# Antibody Fv substitutions against a MoaD/ThiS family protein

The target is a MoaD/ThiS family protein from a Planctomycetaceae bacterium.

Target sequence: MQLKIRYETLLKRAAGVARQSIDVAETQDVRDIVGELASQANNKVRSMLVDAAGNMQPSLLIFVNDCQVNASDSCPLSDGDEITLMSPISGG

Starting Fv, with each chain numbered sequentially: VH: DVQLQESGPGLVKPSQSLSLTCTVTGYSITNGYLVNWIRQFPGNELEWMGYIIYSGPYNYNPSLKSRISITRDTSKNQFFLQLNPVTTEDTATYYCARLDLENLSLLYWGQGTLVTVSA VL: DIKMTQSPSLMSASPGEKVTMTCSASSSVVYLYWYQQKPRSSPKPWIYLASGLASGVPARFSGSGSGTSYSLTISSMEAEDAATYYCQQGLQMRPTFGAGTKLEIK

Predicted structure:
Amino acid sequence: MQLKIRYETLLKRAAGVARQSIDVAETQDVRDIVGELASQANNKVRSMLVDAAGNMQPSLLIFVNDCQVNASDSCPLSDGDEITLMSPISGG
Amino acid sequence: DVQLQESGPGLVKPSQSLSLTCTVTGYSITNGYLVNWIRQFPGNELEWMGYIIYSGPYNYNPSLKSRISITRDTSKNQFFLQLNPVTTEDTATYYCARLDLENLSLLYWGQGTLVTVSA
Amino acid sequence: DIKMTQSPSLMSASPGEKVTMTCSASSSVVYLYWYQQKPRSSPKPWIYLASGLASGVPARFSGSGSGTSYSLTISSMEAEDAATYYCQQGLQMRPTFGAGTKLEIK
């Protein structure tokens, strides 16, 4: 399935882009998507998405089609969904 | 300086709609604002109702999910709350409160507006 | 929902006394805030991220804690510190508030 990624505010600046697309397996959830993005990211974006141990940053805000989701819950995704990522705390 | 001002009717009848406006002055809301709606009941209990970010992302209190809508108009520098239908249990002082997403700050509260729901 | 429990609900202190009030969460929280509210006024930002002082807050105030246990301390009570103090958790899912600690001057 193809997903749309939107970076807001601090993450947009760190990523250097506002938007990207990602192709993933249909069984992957929001946590899997954040992990995949972190694996591809520059060091600054990676540190906003995951900690040194690879766990998702608790400060990260995640929205699916503009509705906030809790990353600790299973959040199934559909083809064409838009995931918005933002950090409300300055990463530098 | 940035100011928030709540406005709307002070009295609403049960089963009708409550509509409030939060007007922001001294700062453009497109500069990274998250605005909460928070109410304080007559016994001083505080309840978070929901938030919206200027660019669209939002979250609502699940206890209000079927009755609440939070929207914004970036051209007017305004945020809106709609709660429909209301009951006497919705009598409270309603606040809008901002958070700047690019710094580590507290909620900055408006002055609040008292809404009484009474037949 | 994460329940925030503040203790005590009511306390009083003489000028110059050290004051400590607590806020506990039913599970671990990341964002912890404190607000001061005086009668007929809206809550004012006081302490952010457990320990940072908001602008204009006197240096006699401090905040500490992590996980499920947090406190607000006034090193030396002054008359102007009489108010109700609320803690709040979260920007993530369902921000919640404590019931408040009312602090009175003796």
């Amino acid at each position: 399935m193809q997903l749309k990624i939107r970076y807001e505010t601090l993450l947009k600046r760190a990523a250097g882009v506002a938007r990207q697309s990602i192709d993933v397996a249909e069984t992957q959830d929001v946590r899997d998507i954040v992990g995949e993005l972190a694996s591809q990211a520059n060091n600054k974006v990676r540190s906003m998405l995951v900690d040194a141990a690879g766990n998702m940053q608790p400060s990260l805000l995640i929205f699916v089609n503009d509705c906030q989701v809790n990353a600790s819950d299973s959040c199934p995704l559909s083809d064409g969904d838009e995931i918005t990522l933002m950090s409300p705390i300055s990463g530098g | 300086d940035v100011q928030l001002q709540e406005s709307g009717p002070g009295l609403v009848k049960p089963s009708q709609s409550l509509s409030l406006t939060c007007t922001v002055t001294g700062y453009s809301i497109t500069n990274g604002y998250l605005v909460n709606w928070i109410r304080q009941f007559p016994g001083n209990e505080l309840e978070w109702m929901g938030y919206i970010i200027y660019s669209g992302p939002y979250n609502y209190n699940p206890s209000l999910k079927s009755r609440i809508s939070i929207t914004r108009d970036t051209s007017k520098n305004q945020f809106f709350l709609q709660l429909n239908p209301v009951t006497t249990e919705d009598t409270a002082t309603y606040y809008c409160a901002r958070l700047d997403l690019e710094n580590l700050s507290l909620l900055y509260w408006g002055q609040g507006t008292l809404v009484t729901v009474s037949a | 929902d994460i329940k925030m429990t503040q203790s005590p609900s009511l306390m009083s202190a003489s000028p110059g006394e050290k004051v400590t009030m607590t806020c506990s969460a039913s599970s671990s929280v990341v964002y912890l805030y404190w607000y001061q509210q005086k009668p007929r006024s809206s809550p004012k930002p006081w302490i952010y991220l457990a320990s940072g002082l908001a602008s204009g807050v006197p240096a006699r105030f401090s905040g500490s804690g992590s996980g499920t246990s947090y406190s607000l301390t006034i090193s030396s009570m002054e008359a102007e510190d009489a108010a109700t103090y609320y803690c709040q958790q979260g920007l993530q899912m369902r921000p919640t508030f404590g019931a408040g600690t009312k602090l009175e001057i003796k």

All structures and binding effects here, however plausible, are computed rather than measured.

## VH p.Asn59Ser

When VH p.Asn59Ser is applied, binding is predicted to strengthen. In CDR-H2, Asn59 hydrogen-bonds to the target's loop residue Gln68 and rests against it, and the smaller serine does both too. Elsewhere, VH Ile53, VH Leu104 and VL Val30 lose contacts, so the interface offers no clear reason for the gain. This candidate becomes the current lead.

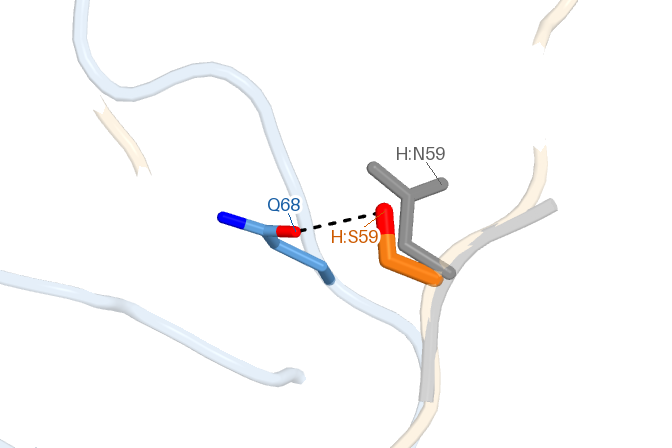
VH p.Asn59Ser beside target Gln68, with the old side chain gray, the new one orange and the target blue. Dashes in these pictures mark polar contacts in a single prediction; a bond that most other predictions lack is treated as absent in the text.

## VH p.Tyr51Thr

As I read the prediction, VH p.Tyr51Thr is a large loss for binding. Tyr51, in CDR-H2, lies against the target's strand residue Phe63 and hydrogen-bonds to target Gln68. With threonine, no reliable complex emerges. Threonine keeps a hydroxyl but probably lacks the reach and ring surface to serve both partners.

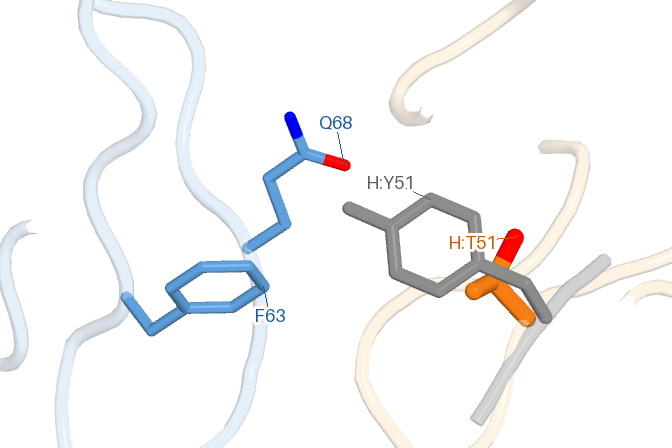
VH p.Tyr51Thr laid onto the earlier design's pose, with target Phe63 and Gln68.

## VH p.Tyr51Asn/p.Pro57Trp/p.Tyr58Met

As a result of VH p.Tyr51Asn/p.Pro57Trp/p.Tyr58Met, much of the predicted affinity is lost. In the current lead's CDR-H2, Tyr51 and Pro57 meet target Phe63, while Tyr58 covers target Asp66 and Cys67 and pairs its backbone with those of Asp66 and Gln68. The candidate has no dependable pose. Losing Tyr51 might suffice, but the three effects cannot be separated.

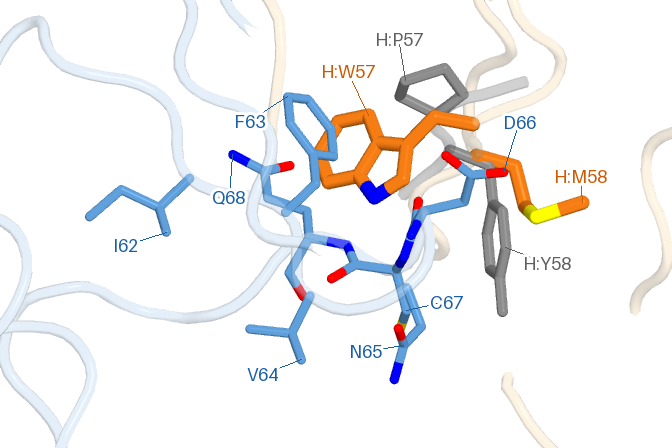
VH p.Pro57Trp/p.Tyr58Met laid onto the earlier design's pose, with target Ile62 through Gln68.

## VH p.Thr30Ser/p.Gly32Asp

VH p.Thr30Ser/p.Gly32Asp registers as a predicted improvement on the current lead. In CDR-H1, neither residue at position 30 holds a steady contact, nor does Gly32. Asp32 reaches target Thr9, although it also brings a negative charge near target Glu8. The added packing may outweigh that repulsion, but neither substitution is tested alone. Both are carried forward.

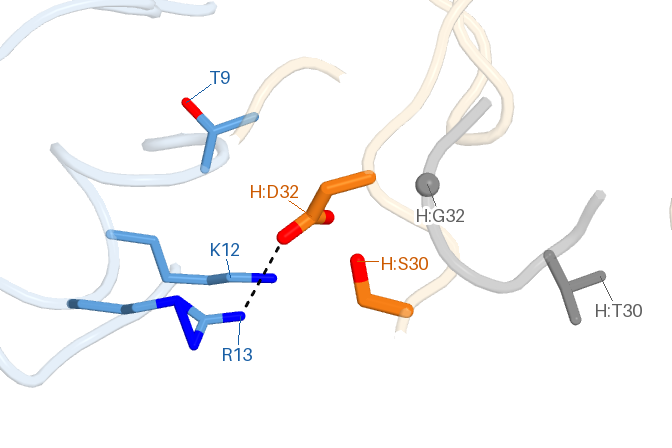
VH p.Thr30Ser/p.Gly32Asp with target Thr9, Lys12 and Arg13.

## VL p.Met93Gln

Versus the current lead, VL p.Met93Gln is expected to bind worse. Met93, in CDR-L3, touches the target in the starting design but has no stable contact in the current lead, and glutamine makes none either. VL Val30 and Tyr31 gain contacts with target Ser59, as does VL Leu91 with target Leu61, which leaves the decline unexplained.

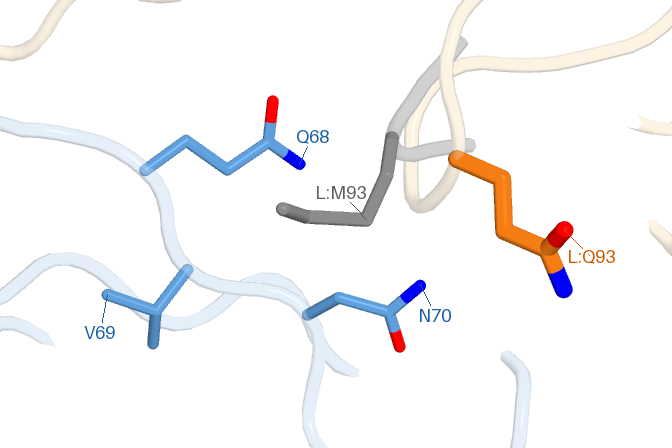
VL p.Met93Gln with target Gln68, Val69 and Asn70.

## VH p.Ile29Asn

When VH p.Ile29Asn is applied, predicted binding stays about the same. This CDR-H1 position has no lasting contact with the target, whether hydrophobic or polar. A new hydrogen bond from VL Gln92 to target Gln68 brings no evident benefit, and the current lead stands.

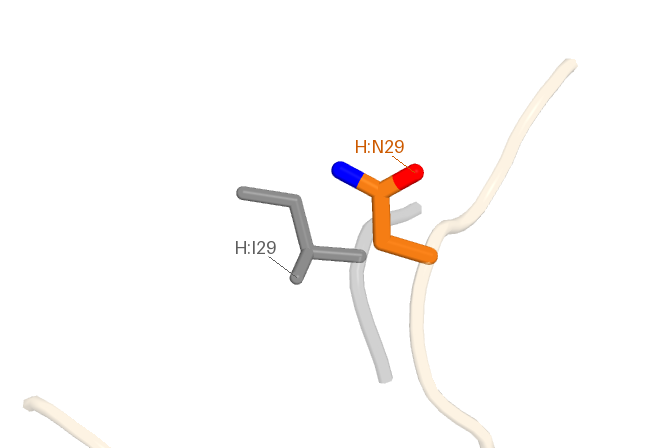
VH p.Ile29Asn, with no target residue close enough to be drawn.

## VH p.Leu106Asp / VL p.Met93Gln

To my eye, VH p.Leu106Asp / VL p.Met93Gln is roughly neutral for modelled binding. CDR-H3 position 106 engages the target in neither form, and VL Gln93 only grazes target Gln68 and Asn70. The VL contacts with target Ser59 reappear and VH Pro57 reaches target Met86, while VH Ser55 loses its hydrogen bond to target Glu8 and VH Leu101 leaves Met86. These shifts may cancel, and neither substitution is kept.

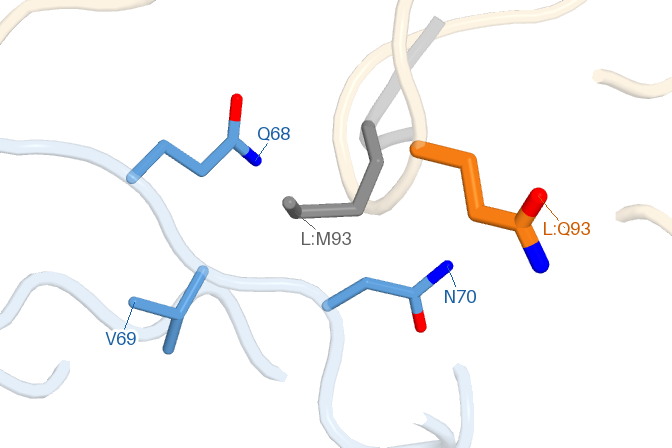
VL p.Met93Gln near target Gln68, Val69 and Asn70.

## VH p.Glu102Asp / VL p.Gly90Ala/p.Met93Gln

With VH p.Glu102Asp / VL p.Gly90Ala/p.Met93Gln, predicted affinity is neither appreciably gained nor lost. Glu102, in CDR-H3, forms a salt bridge with Arg13 on a target helix. The shorter aspartate preserves it, suggesting that charge matters more than length here. In CDR-L3, position 90 makes no steady contact before or after, and Gln93 just brushes target Asn70. The current lead remains.

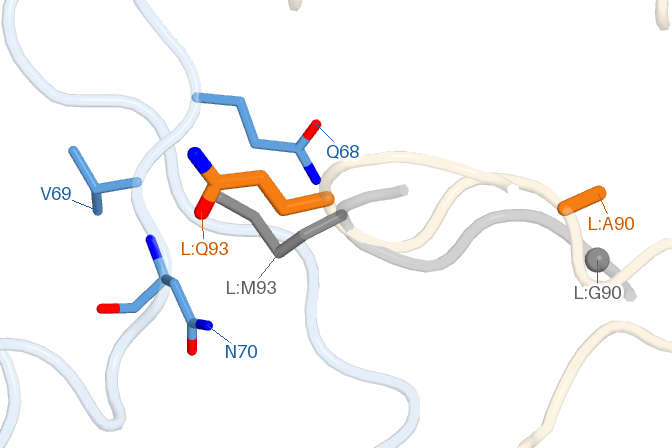
VL p.Gly90Ala/p.Met93Gln with target Gln68, Val69 and Asn70.

## VH p.Ser55Asp / VL p.Tyr31Asp

VH p.Ser55Asp / VL p.Tyr31Asp marks a steep predicted regression from the current lead. In CDR-H2, Ser55 hydrogen-bonds to target Glu8, and aspartate replaces that bond with a meeting of like charges. In CDR-L1, Tyr31 lies across target Ser59 and Ile89, whereas aspartate holds neither. Repulsion and lost packing could each contribute.

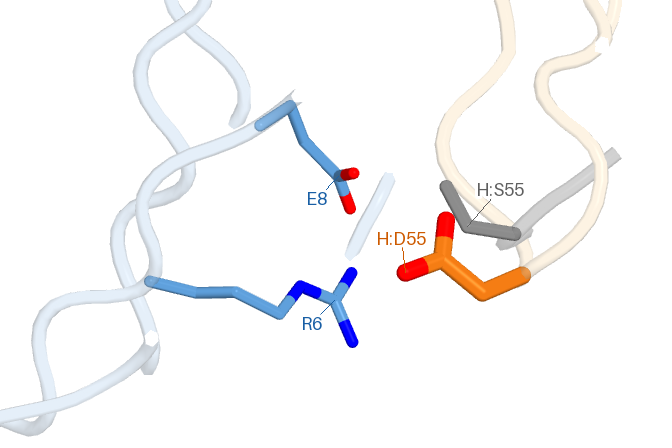
VH p.Ser55Asp with target Arg6 and Glu8.

## VH p.Tyr51Thr/p.Ser59His

Against the current lead, VH p.Tyr51Thr/p.Ser59His is predicted to bind far worse. Both original residues hydrogen-bond to target Gln68, and the candidate finds no convincing pose. Thr51 alone has a similar effect, so we learn only that histidine at VH position 59 does not compensate.

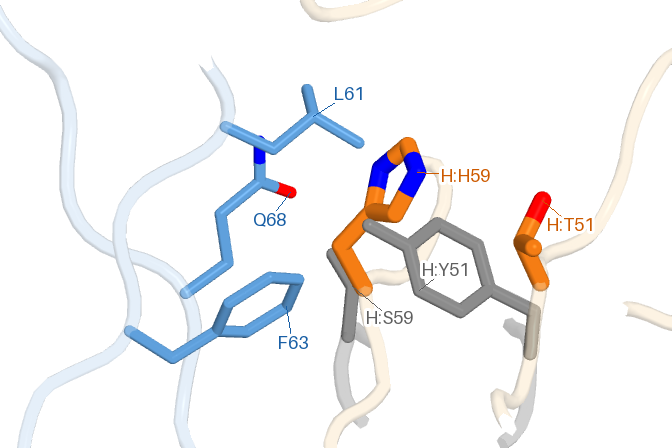
VH p.Tyr51Thr/p.Ser59His with target Leu61, Phe63 and Gln68.

## VH p.Gly56Thr/p.Ser59Gly / VL p.Tyr31Gln

When VH p.Gly56Thr/p.Ser59Gly / VL p.Tyr31Gln is applied, binding is expected to weaken sharply. In the current lead, VH Gly56 skims target Asp66, VH Ser59 bonds to target Gln68, and VL Tyr31 covers target Ser59 and Ile89. The candidate cannot be placed with confidence. Removing the serine hydroxyl or the tyrosine ring could be responsible, as could constraining a flexible glycine position in CDR-H2.

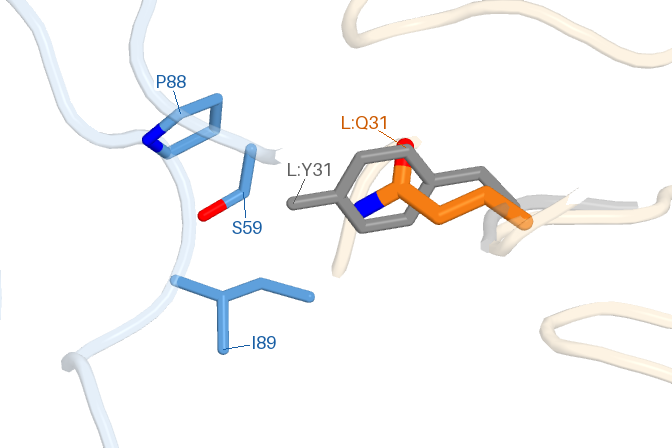
VL p.Tyr31Gln laid onto the earlier design's pose, with target Ser59, Pro88 and Ile89.

## VH p.Pro57Ser/p.Leu101Phe

I read VH p.Pro57Ser/p.Leu101Phe as a large loss for predicted binding. Ser57 keeps proline's contacts with target Phe63 and Asp66 and adds a hydrogen bond to Asp66. In CDR-H3, Phe101 keeps leucine's contacts with target Thr9 and Met86 and extends to Pro88. These richer contacts do not explain the result. Lost proline rigidity or strain from the bulkier ring is possible, but unproven.

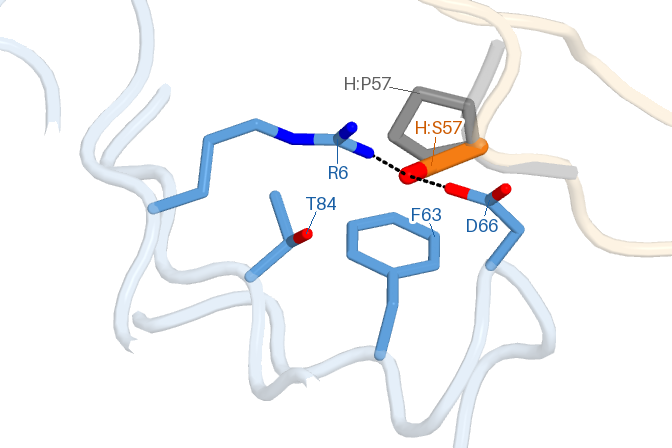
VH p.Pro57Ser with target Arg6, Phe63, Asp66 and Thr84.

## VH p.Ser55Lys/p.Leu101Met / VL p.Tyr31Val

As a result of VH p.Ser55Lys/p.Leu101Met / VL p.Tyr31Val, computed affinity falls steeply. The substitutions replace the hydroxyl bonded to target Glu8, the leucine against target Thr9 and Met86, and the ring over target Ser59 and Ile89. Although lysine could in principle pair with Glu8, no trustworthy pose results. Losing VL Tyr31 again accompanies a large drop, but its share is unknown.

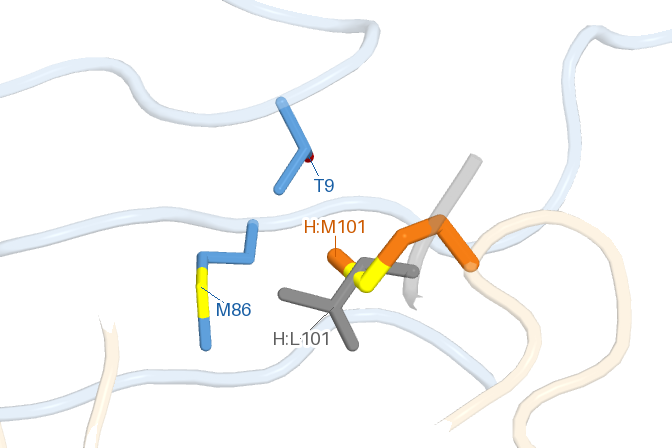
VH p.Leu101Met with target Thr9 and Met86.

## VH p.Tyr58Asp

VH p.Tyr58Asp comes out as a major predicted regression from the current lead. Tyr58 makes backbone hydrogen bonds with target Asp66 and Gln68 and packs against Asp66 and Cys67. With aspartate, the binding mode becomes uncertain. Since aspartate offers the same backbone groups, the likely causes are the missing ring and a negative charge beside target Asp66.

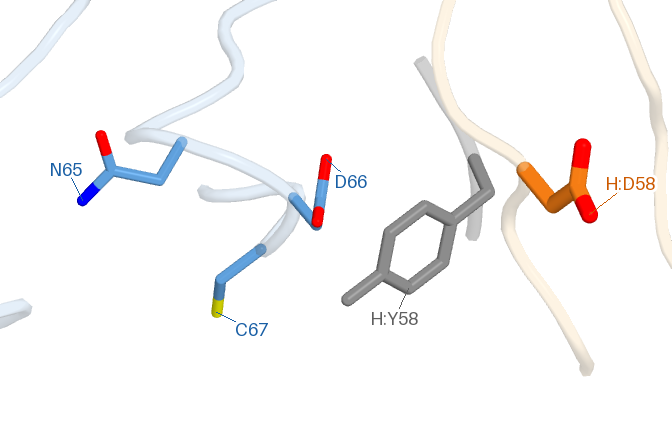
VH p.Tyr58Asp with target Asn65, Asp66 and Cys67.

## VL p.Gly90Ala/p.Met93Gln/p.Pro95Gly

Versus the current lead, VL p.Gly90Ala/p.Met93Gln/p.Pro95Gly is predicted to bind better. None of these CDR-L3 positions holds the target steadily beforehand, and afterward only Gln93 lightly touches target Asn70. VL Tyr31 gains packing on target Pro88, while VH Leu101 leaves target Thr9. VL Val30 and Tyr31 also gain contacts with target Ser59, but those occur in every Gln93 candidate, whatever its outcome. A change in loop shape may be helping indirectly. All three substitutions enter the current lead.

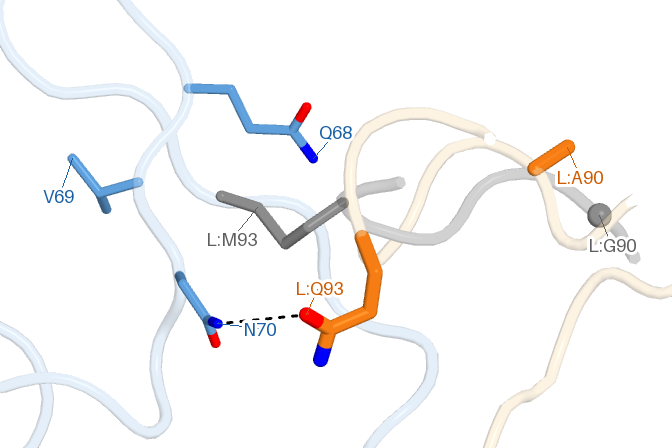
VL p.Gly90Ala/p.Met93Gln alongside target Gln68, Val69 and Asn70.

## VH p.Pro57Leu

When VH p.Pro57Leu is applied, predicted binding persists essentially unchanged. Leucine retains proline's contacts with target Phe63 and Asp66 and also reaches Thr84. Meanwhile, VH Ile53 loses target Phe63, and VH Asp32 loses both its packing on target Thr9 and its proximity to Glu8. Proline thus seems replaceable by another nonpolar residue, but the substitution is not kept.

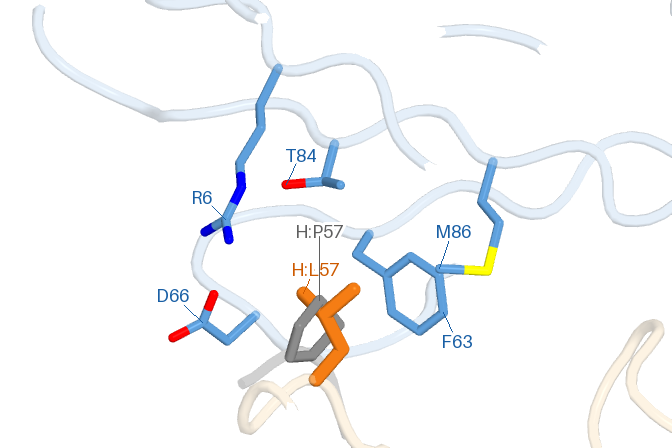
VH p.Pro57Leu with target Arg6, Phe63, Asp66, Thr84 and Met86.

## The resulting design

The best design combines VH p.Thr30Ser/p.Gly32Asp/p.Asn59Ser with VL p.Gly90Ala/p.Met93Gln/p.Pro95Gly. It is predicted to bind far better than the starting Fv, with a confidently modelled interface.

Final sequence: VH: DVQLQESGPGLVKPSQSLSLTCTVTGYSISNDYLVNWIRQFPGNELEWMGYIIYSGPYSYNPSLKSRISITRDTSKNQFFLQLNPVTTEDTATYYCARLDLENLSLLYWGQGTLVTVSA VL: DIKMTQSPSLMSASPGEKVTMTCSASSSVVYLYWYQQKPRSSPKPWIYLASGLASGVPARFSGSGSGTSYSLTISSMEAEDAATYYCQQALQQRGTFGAGTKLEIK

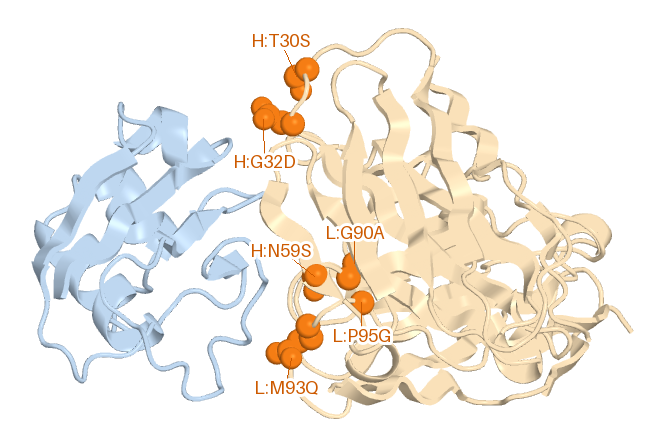
The whole final complex, with the target pale blue, the binder pale orange and side chains that differ from the start as orange spheres.

## What the target wants from a binder

The predictions favor an aromatic CDR-H2 against target Phe63 and the Asp66 to Gln68 loop. VH Tyr51 and Tyr58 have the clearest support, since replacing either alone is very costly. Around them, the models favor a small hydrogen-bonding serine at VH position 59 and nonpolar residues at VH positions 53 and 57.

Elsewhere, they support an acidic residue at VH position 102 for target Arg13. Evidence from combined substitutions also favors keeping VH Ser55 for target Glu8, VH Leu101 for target Met86, and VL Tyr31 across target Ser59, Pro88 and Ile89. CDR-L3 contributes through Leu91 on target Leu61 and hydrogen bonds from Leu91 and Arg94 to target Gln68, and its three substitutions are best kept together.

The predictions argue against trading the interface tyrosines for smaller side chains, and against aspartate at VH positions 55 and 58, near the target's acidic residues. VH Asp32 shows that a nearby like charge can sometimes be tolerated, and additional contacts alone do not ensure stronger predicted binding.